# Mutating a nanobody against a YugN-like protein

The target was a YugN-like family protein from Cohnella.

Target sequence: MLIENTGLNGTQVDLATLDESAEKVGFIRWQWEYTRATYDLKLTDAGTNSDYFLRFSTRAVEGRLENPDAILAIEAVYIGRATFPHGMEYESPVPQPILNTATLRLNELRQLLA

Starting nanobody, numbered sequentially along the chain: QVQLVEYGGGSVQAGGYLRLSCVASGSISIPIREGWYRQAPGKERELVASISRRGRTKYADSVKGRFTISRDNAKNTVYLQMNSLKPEDTAVYYCAAKMVSPGGKEYWGQGTQVTVSS

The predicted pose of the binder on its target:
């Protein structure tokens, strides 16, 4: 599911700052290309015995992702149930405890980027 | 809001030097990038020098070896040291800062006049 009104969408930030801030919150960057990356935070729910990914997508608006001074824009924030091995599906409802935790982590990230 | 104010402009003879300061107030966040731009009458605004958040610098070819950009994060101030000034350096000099923000907001100072007489 998309998470709207995070205060993060459209944020422009340099790669080094985003990596540092995201790592402090617990995100891991996945990079496919020189211009796009996603940041993933895995959340485990005992009630459903399932994992969920809180993910945000980025693209480079200046430079390339091999350069710590590249400028990224955060495009979307979304959450879904993790599937094997690193996939995500959006049909399962996200448990409220997971949504609460995701909101707290997104608020922490926003504060670090402020 | 971020406000940028330039200081240090003025008139100088060719071969002289000036040091410009750009003082930021409001938000205390360190910008993604800061830069100096200039615009001579009847010409387009051009980049003179920029400094990234991590300290990497870029310079226009016309000023390399003569101008130096630097930053003092404790004072929220960016400097442009201008040496070996030439009449063609005459322009209004503007500082600009790009902030961590939705849409990547860029803030500009009001400009300071630099005049280099031969």
């Amino acid at each position: 599911m998309l998470i709207e009104n995070t205060g993060l969408n459209g944020t422009q930030v340099d790669l080094a700052t985003l990596d540092e801030s995201a790592e402090k919150v617990g995100f891991i960057r996945w990079q496919w290309e020189y211009t796009r990356a996603t940041y993933d935070l895995k959340l485990t729910d005992a009630g459903t015995n399932s994992d969920y990914f809180l993910r945000f997508s980025t693209r480079a608006v200046e430079g390339r992702l091999e350069n710590p001074d590249a400028i990224l824009a955060i495009e979307a924030v979304y959450i879904g149930r993790a599937t094997f091995p690193h996939g995500m599906e959006y049909e399962s409802p996200v448990p409220q405890p997971i949504l609460n935790t995701a909101t707290l982590r997104l608020n922490e990230l926003r504060q670090l980027l402020a | 809001q971020v406000q940028l104010v330039e200081y240090g402009g003025g008139s100088v003879q060719a071969g002289g030097y000036l040091r410009l300061s750009c003082v930021a107030s409001g938000s205390i966040s360190i910008p993604i990038r800061e830069g100096w731009y200039r615009q001579a009458p009847g010409k387009e605004r051009e980049l003179v020098a920029s400094i990234s958040r991590r300290g990497r610098t870029k310079y226009a070819d016309s000023v390399k070896g003569r101008f130096t950009i630097s930053r003092d994060n404790a004072k929220n101030t960016v400097y442009l040291q201008m040496n070996s000034l030439k009449p063609e350096d005459t322009a209004v000099y503007y500082c600009a800062a790009k902030m961590v923000s939705p849409g990547g907001k860029e803030y500009w100072g009001q400009g300071t006049q630099v005049t280099v007489s031969s």

All structures, and all judgments of whether binding rose, fell or held steady, were computed rather than measured.

## S101D

The binder's S101, in CDR3, formed a backbone hydrogen bond with target Q12. The S101D mutant's affinity was estimated to be lower than that of the starting design, which remained the incumbent, or best design so far. The backbone bond survived, but binder R53 lost its hydrogen bond to target T17. The local contacts did not explain the decline.

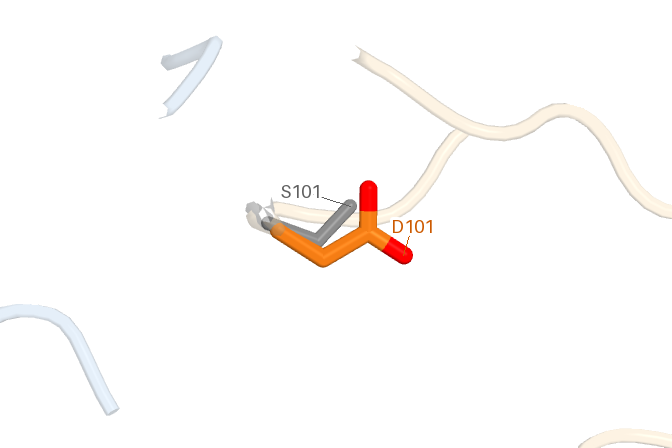
S101D, with the old side chain gray and the new one orange; target residues, otherwise blue, are too distant to appear. Dashes in these pictures mark polar contacts in a single prediction; some don't hold up in repeat predictions, and the text doesn't count them.

## P102F and G104D

In CDR3, P102 grazed target G7, N9, G10 and T11, while G104 brushed target G10 and Q12. Together, P102F and G104D were predicted to weaken binding greatly. F102 rested on target G10, D104 only skimmed target Q12, and binder I32 gained contact with target D14. Replacing both a proline and a glycine may have disturbed the loop's shape, outweighing the added packing.

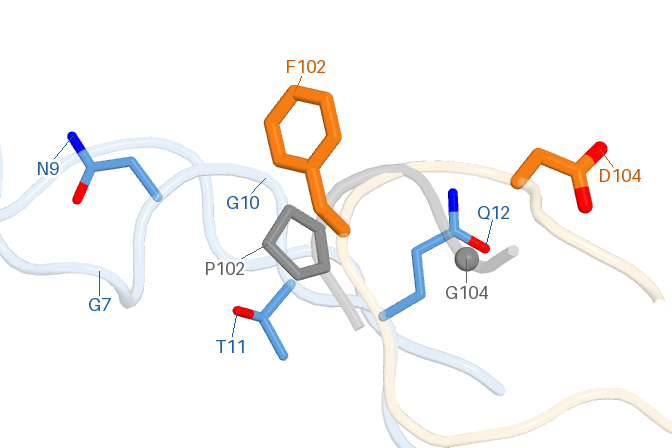
P102F and G104D beside target G7, N9, G10, T11 and Q12.

## S101V and P102R

Binder S101 paired with the backbone of target Q12, and its neighbour P102 lay loosely near target G10. The S101V/P102R mutant was predicted to be far less able to bind. It could not be placed reliably on the target, so the cause remained unclear.

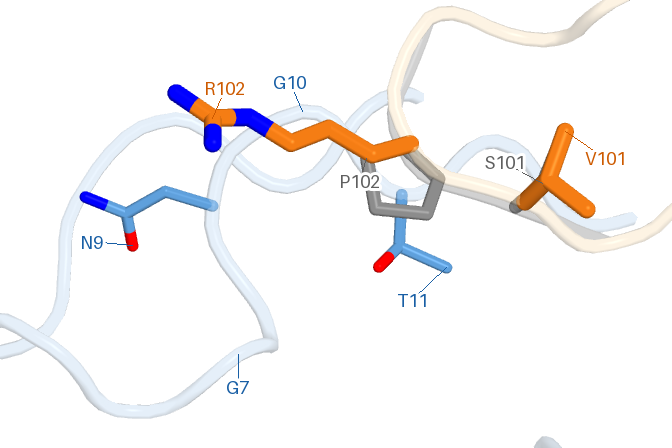
S101V and P102R with target G7, N9, G10 and T11.

## S52E

S52, in CDR2, lay against target D69 and hydrogen-bonded to it. For predicted binding, S52E was roughly neutral, and it was not kept. E52 retained the packing without the hydrogen bond, suggesting that this bond contributed little.

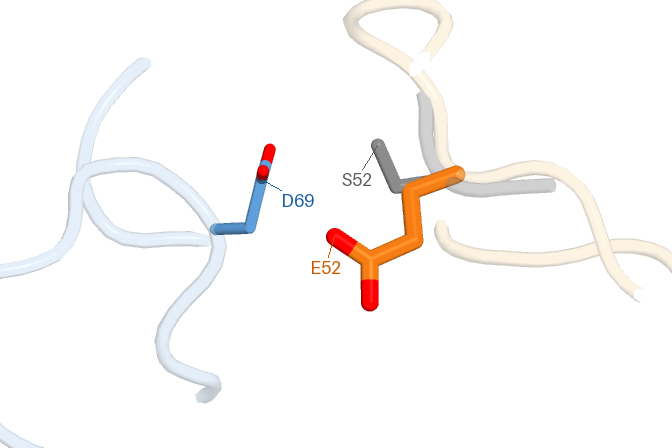
S52E next to target D69.

## S52H and K98N

Binder S52 bonded to target D69, while K98, in CDR3, hydrogen-bonded to target Q12 and leaned on target I71. The S52H/K98N mutant was expected to bind much more weakly than the incumbent. No dependable complex emerged. Asparagine may have lacked lysine's reach, or histidine may have been too bulky.

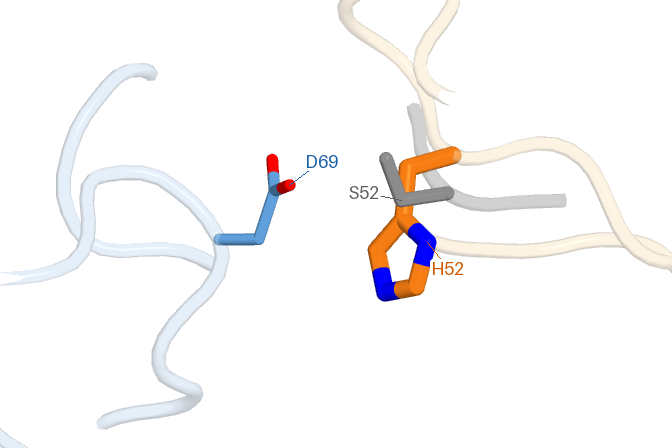
S52H next to target D69.

## V100I

V100, in CDR3, sat against the target's hydrophobic V13 and L113. Once V100I was made, the modelled interaction was strengthened, and this mutant became the incumbent. I100 kept both partners, and binder I32 gained contact with target D14. Isoleucine probably filled the nonpolar patch more fully while preserving valine's branched shape.

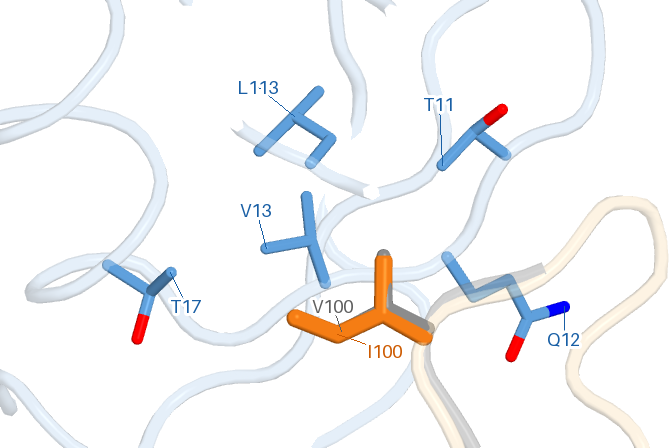
V100I among target T11, Q12, V13, T17 and L113.

## R53D

R53, in CDR2, hydrogen-bonded to target T17. The R53D mutant's affinity was estimated to be lower than the incumbent's. D53 kept the bond but brought negative charge close to target D14, a likely source of repulsion. Binder I30 gained packing with target A114 and binder R54 a salt bridge to target E20, while the binder's S52 and R54 lost packing with target D69 and P68, respectively.

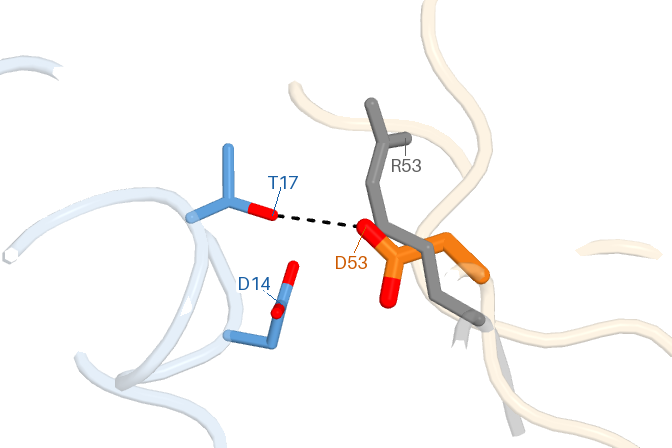
R53D beside target D14 and T17.

## R53Q and R54M

Binder R53 bonded to target T17, and the adjacent R54 rested on target A16 and P68. R53Q with R54M weakened predicted binding. Q53 preserved the hydrogen bond, but M54 retained only target A16, and binder S52 lost its packing against target D69. Removing positive charge near this acidic surface was plausibly unfavorable.

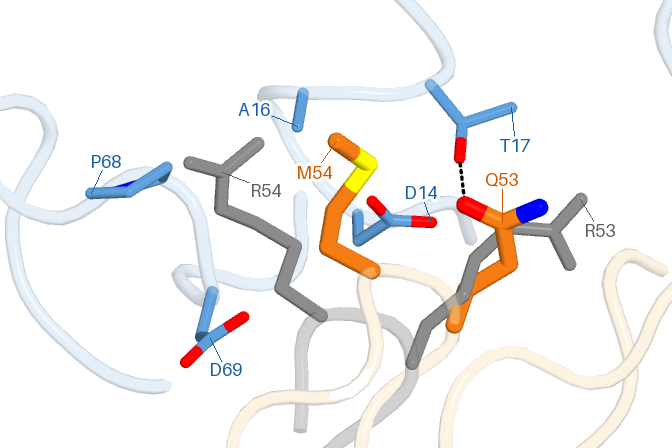
R53Q and R54M with target D14, A16, T17, P68 and D69.

## I100F and G103F

Binder I100 contacted target V13 and L113, and binder G103 made a backbone hydrogen bond with target G10. The I100F/G103F pair was predicted to leave the nanobody much less able to bind. Its placement was uncertain, though aromatic rings at both sites could have crowded the interface.

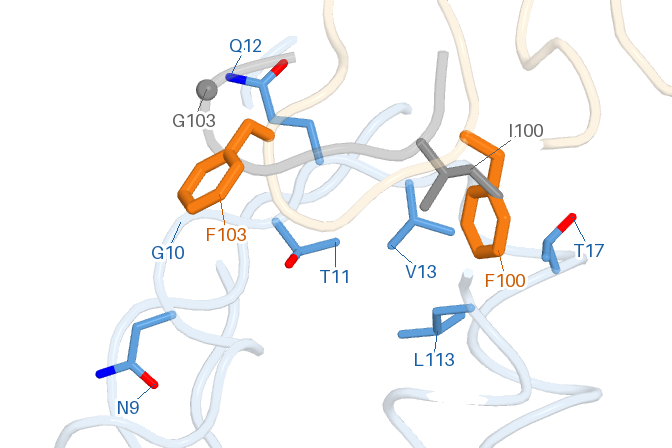
I100F and G103F laid onto the earlier design's pose, near target G10, Q12, V13 and L113.

## I100F and G103S

This mutant also replaced binder I100, which faced target V13 and L113, and G103, the binder's link to target G10. For computed binding, I100F with G103S was severely detrimental. Again no reliable arrangement was found. The smaller serine offered no rescue, casting suspicion on F100, although both mutants also sacrificed glycine's backbone freedom.

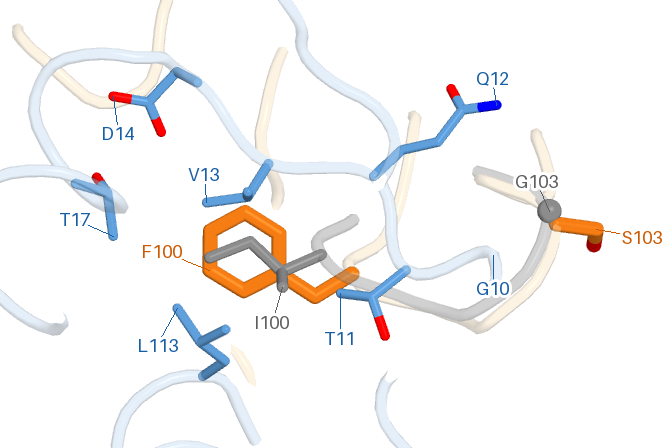
I100F and G103S near target G10, Q12, V13 and L113.

## I32K

I32, in CDR1, nestled against target V13, D14 and I71. The I32K mutant was expected to show far weaker binding than the incumbent. Modelling gave no trustworthy complex. Burying a charge against valine and isoleucine was probably costly, even with an aspartate nearby.

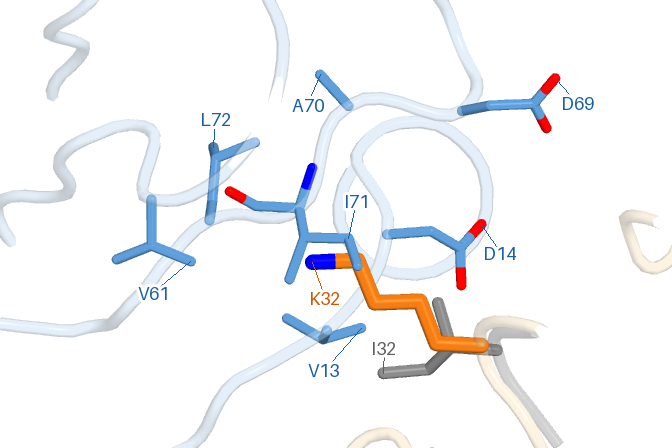
I32K laid onto the earlier design's pose, near target V13, D14, D69 and I71.

## R33F and R54K

R33, in CDR1, formed a salt bridge with target E62, while binder R54 touched target A16 and P68. Once R33F and R54K were made, the predicted interaction was badly undermined. F33 instead lay against target I71, K54 paired with target E20, and binder S52 lost packing with target D69. The new contacts apparently could not replace the old, though neither mutation was tested alone.

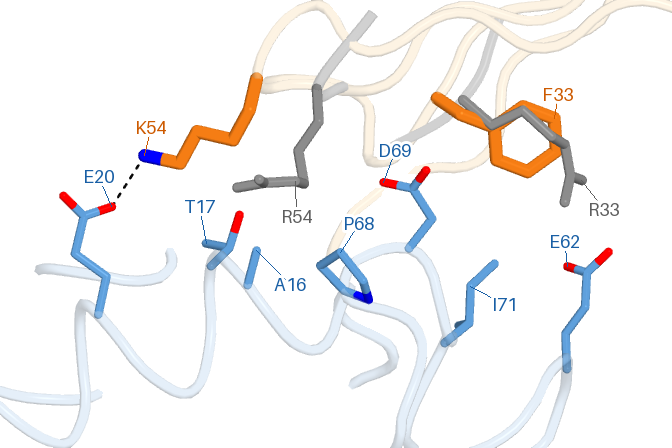
R33F and R54K with target A16, E20, E62, P68 and I71.

## M99A and I100P

In CDR3, M99 only grazed target Q12, whereas I100 pressed against target V13 and L113. M99A with I100P was computed to weaken binding sharply. The bound geometry was unresolved. Proline restricts the backbone and lacks an amide hydrogen, so it may have distorted the stretch of CDR3 that paired with the target.

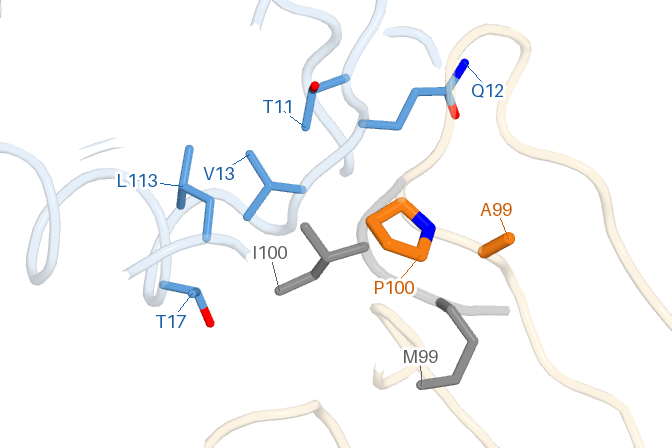
M99A and I100P beside target Q12, V13 and L113.

## I32F

Binder I32 contacted target V13, D14 and I71. The I32F mutant was predicted to be far less able to bind. F32 kept those partners and added target Q12, but the binder's S52 and R54 lost packing with target D69 and P68. The larger ring may have wedged CDR2 away, suggesting that size mattered here as well as hydrophobicity.

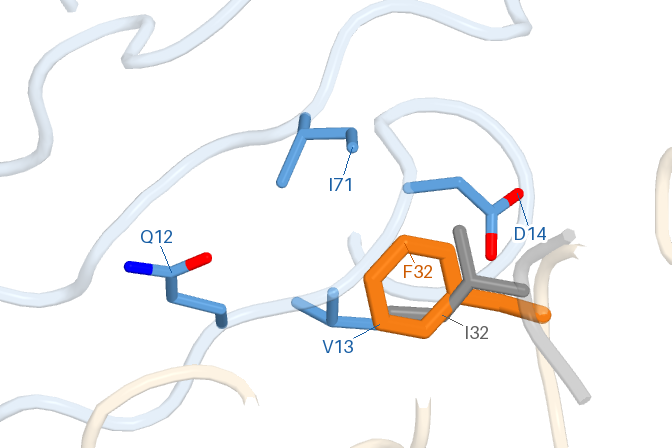
I32F among target Q12, V13, D14 and I71.

## K98L and I100V

Binder K98 engaged target Q12 and I71, and binder I100 engaged target V13 and L113. For modelled binding, K98L with I100V was strongly detrimental. L98 lost the hydrogen bond and scarcely reached target I71, although V100 kept its partners and binder R53 gained a salt bridge to target D14. Restoring valine undid an earlier gain, but the size of the decline suggested that losing lysine also hurt.

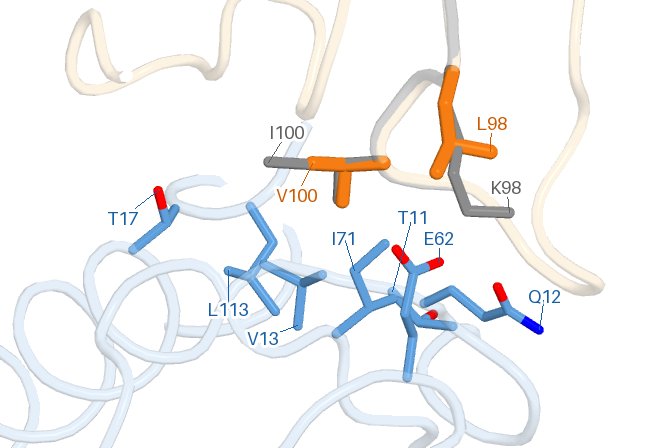
K98L and I100V with target Q12, V13, I71 and L113.

## R33K and P102I

Binder R33 formed an ion pair with target E62, and binder P102 lightly touched target N9, G10 and T11. The R33K/P102I mutant was expected to bind more strongly than the incumbent, and replaced it. K33 preserved the salt bridge, I102 settled against target G10, and binder R54 gained packing with target D69. Retained charge and closer packing may both have helped. However, F102 had also reached target G10 in a much poorer mutant, so that contact guaranteed nothing.

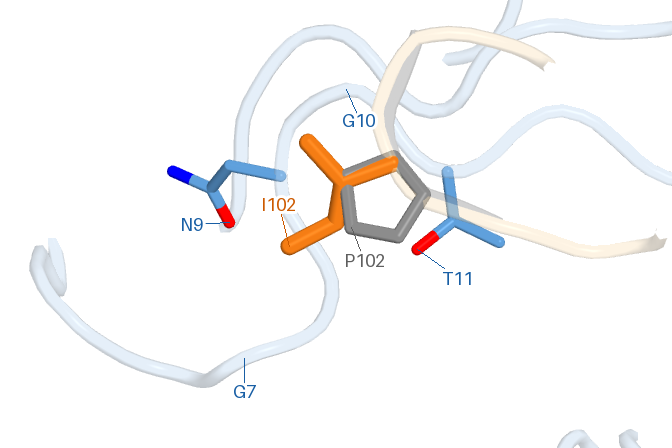
P102I beside target G7, N9, G10 and T11.

## S29Q and E34N

Neither S29 nor E34, both in CDR1, touched the target consistently. Once S29Q and E34N were made, the computed interaction was strengthened, and both were carried forward. Q29 brushed target L113 and A114, N34 made no lasting contact, and binder I32 lost packing with target D14. These contacts hardly explained the gain; removing a negative charge may have suited the acidic target.

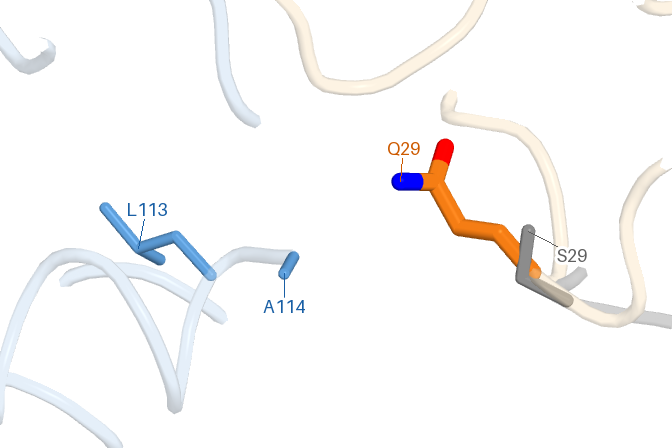
S29Q near target L113 and A114.

## I100D and S101K

Binder I100 covered target V13 and L113, and binder S101 paired with the backbone of target Q12. The I100D/S101K mutant's affinity was estimated to be far below the incumbent's. No credible binding mode was obtained. Aspartate probably suited the nonpolar patch poorly, though the lysine could have contributed.

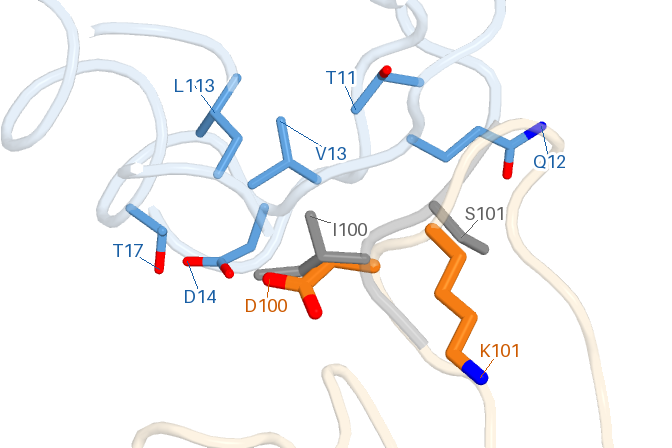
I100D and S101K with target Q12, V13, D14 and L113.

## K33N and K98I

Binder K33 bridged to target E62, while binder K98 bonded to target Q12 and lay along target I71. K33N with K98I greatly weakened predicted binding. Neither replacement maintained contact with the target, probably because both lacked lysine's length and charged tip.

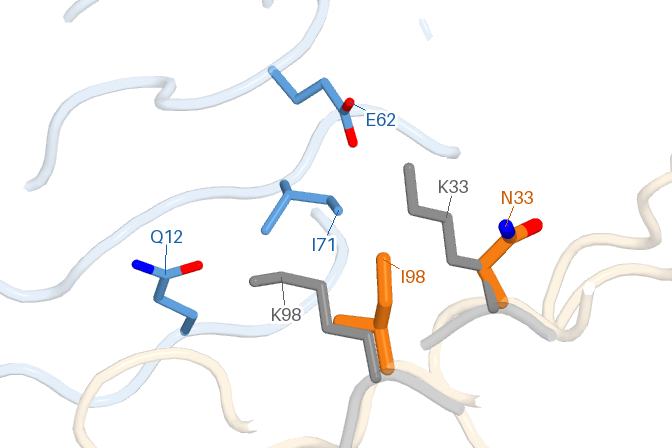
K33N and K98I near target Q12, E62 and I71.

## The resulting design and the target's preferences

The best design carried S29Q, R33K, E34N, V100I and P102I. It was predicted to bind far better than the starting nanobody, with a confidently modelled interface.

Final sequence: QVQLVEYGGGSVQAGGYLRLSCVASGSIQIPIKNGWYRQAPGKERELVASISRRGRTKYADSVKGRFTISRDNAKNTVYLQMNSLKPEDTAVYYCAAKMISIGGKEYWGQGTQVTVSS

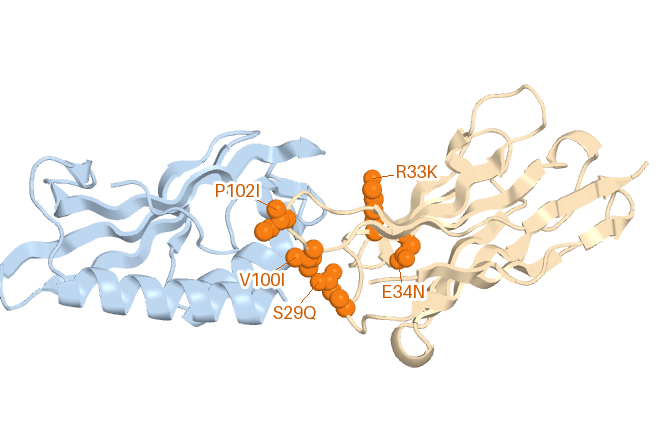
The final complex, with the target pale blue, the binder pale orange and side chains that differ from the start as orange spheres.

The predictions favored medium-sized aliphatic side chains on the target's nonpolar surface: binder I32 against target V13 and I71, and binder I100 against target V13 and L113. Alongside them, binder S101 and G103 made backbone hydrogen bonds to target Q12 and G10, and binder I102 added packing.

Around this core, long, positively charged side chains were favored. Binder K33 paired with target E62, binder K98 reached target Q12 and I71, binder R53 met target D14 and T17, and binder R54 bridged to target D69 while resting on target A16 and P68. Binder S52 also touched target D69 but tolerated glutamate.

The predictions argued against lysine or phenylalanine at binder position 32 and aspartate at 53 or 101. Less certainly, because the evidence came from paired mutations, they disfavored aromatic, charged or proline residues at binder position 100, replacement of the glycine at 103, and loss of positive charge at 33, 54 or 98.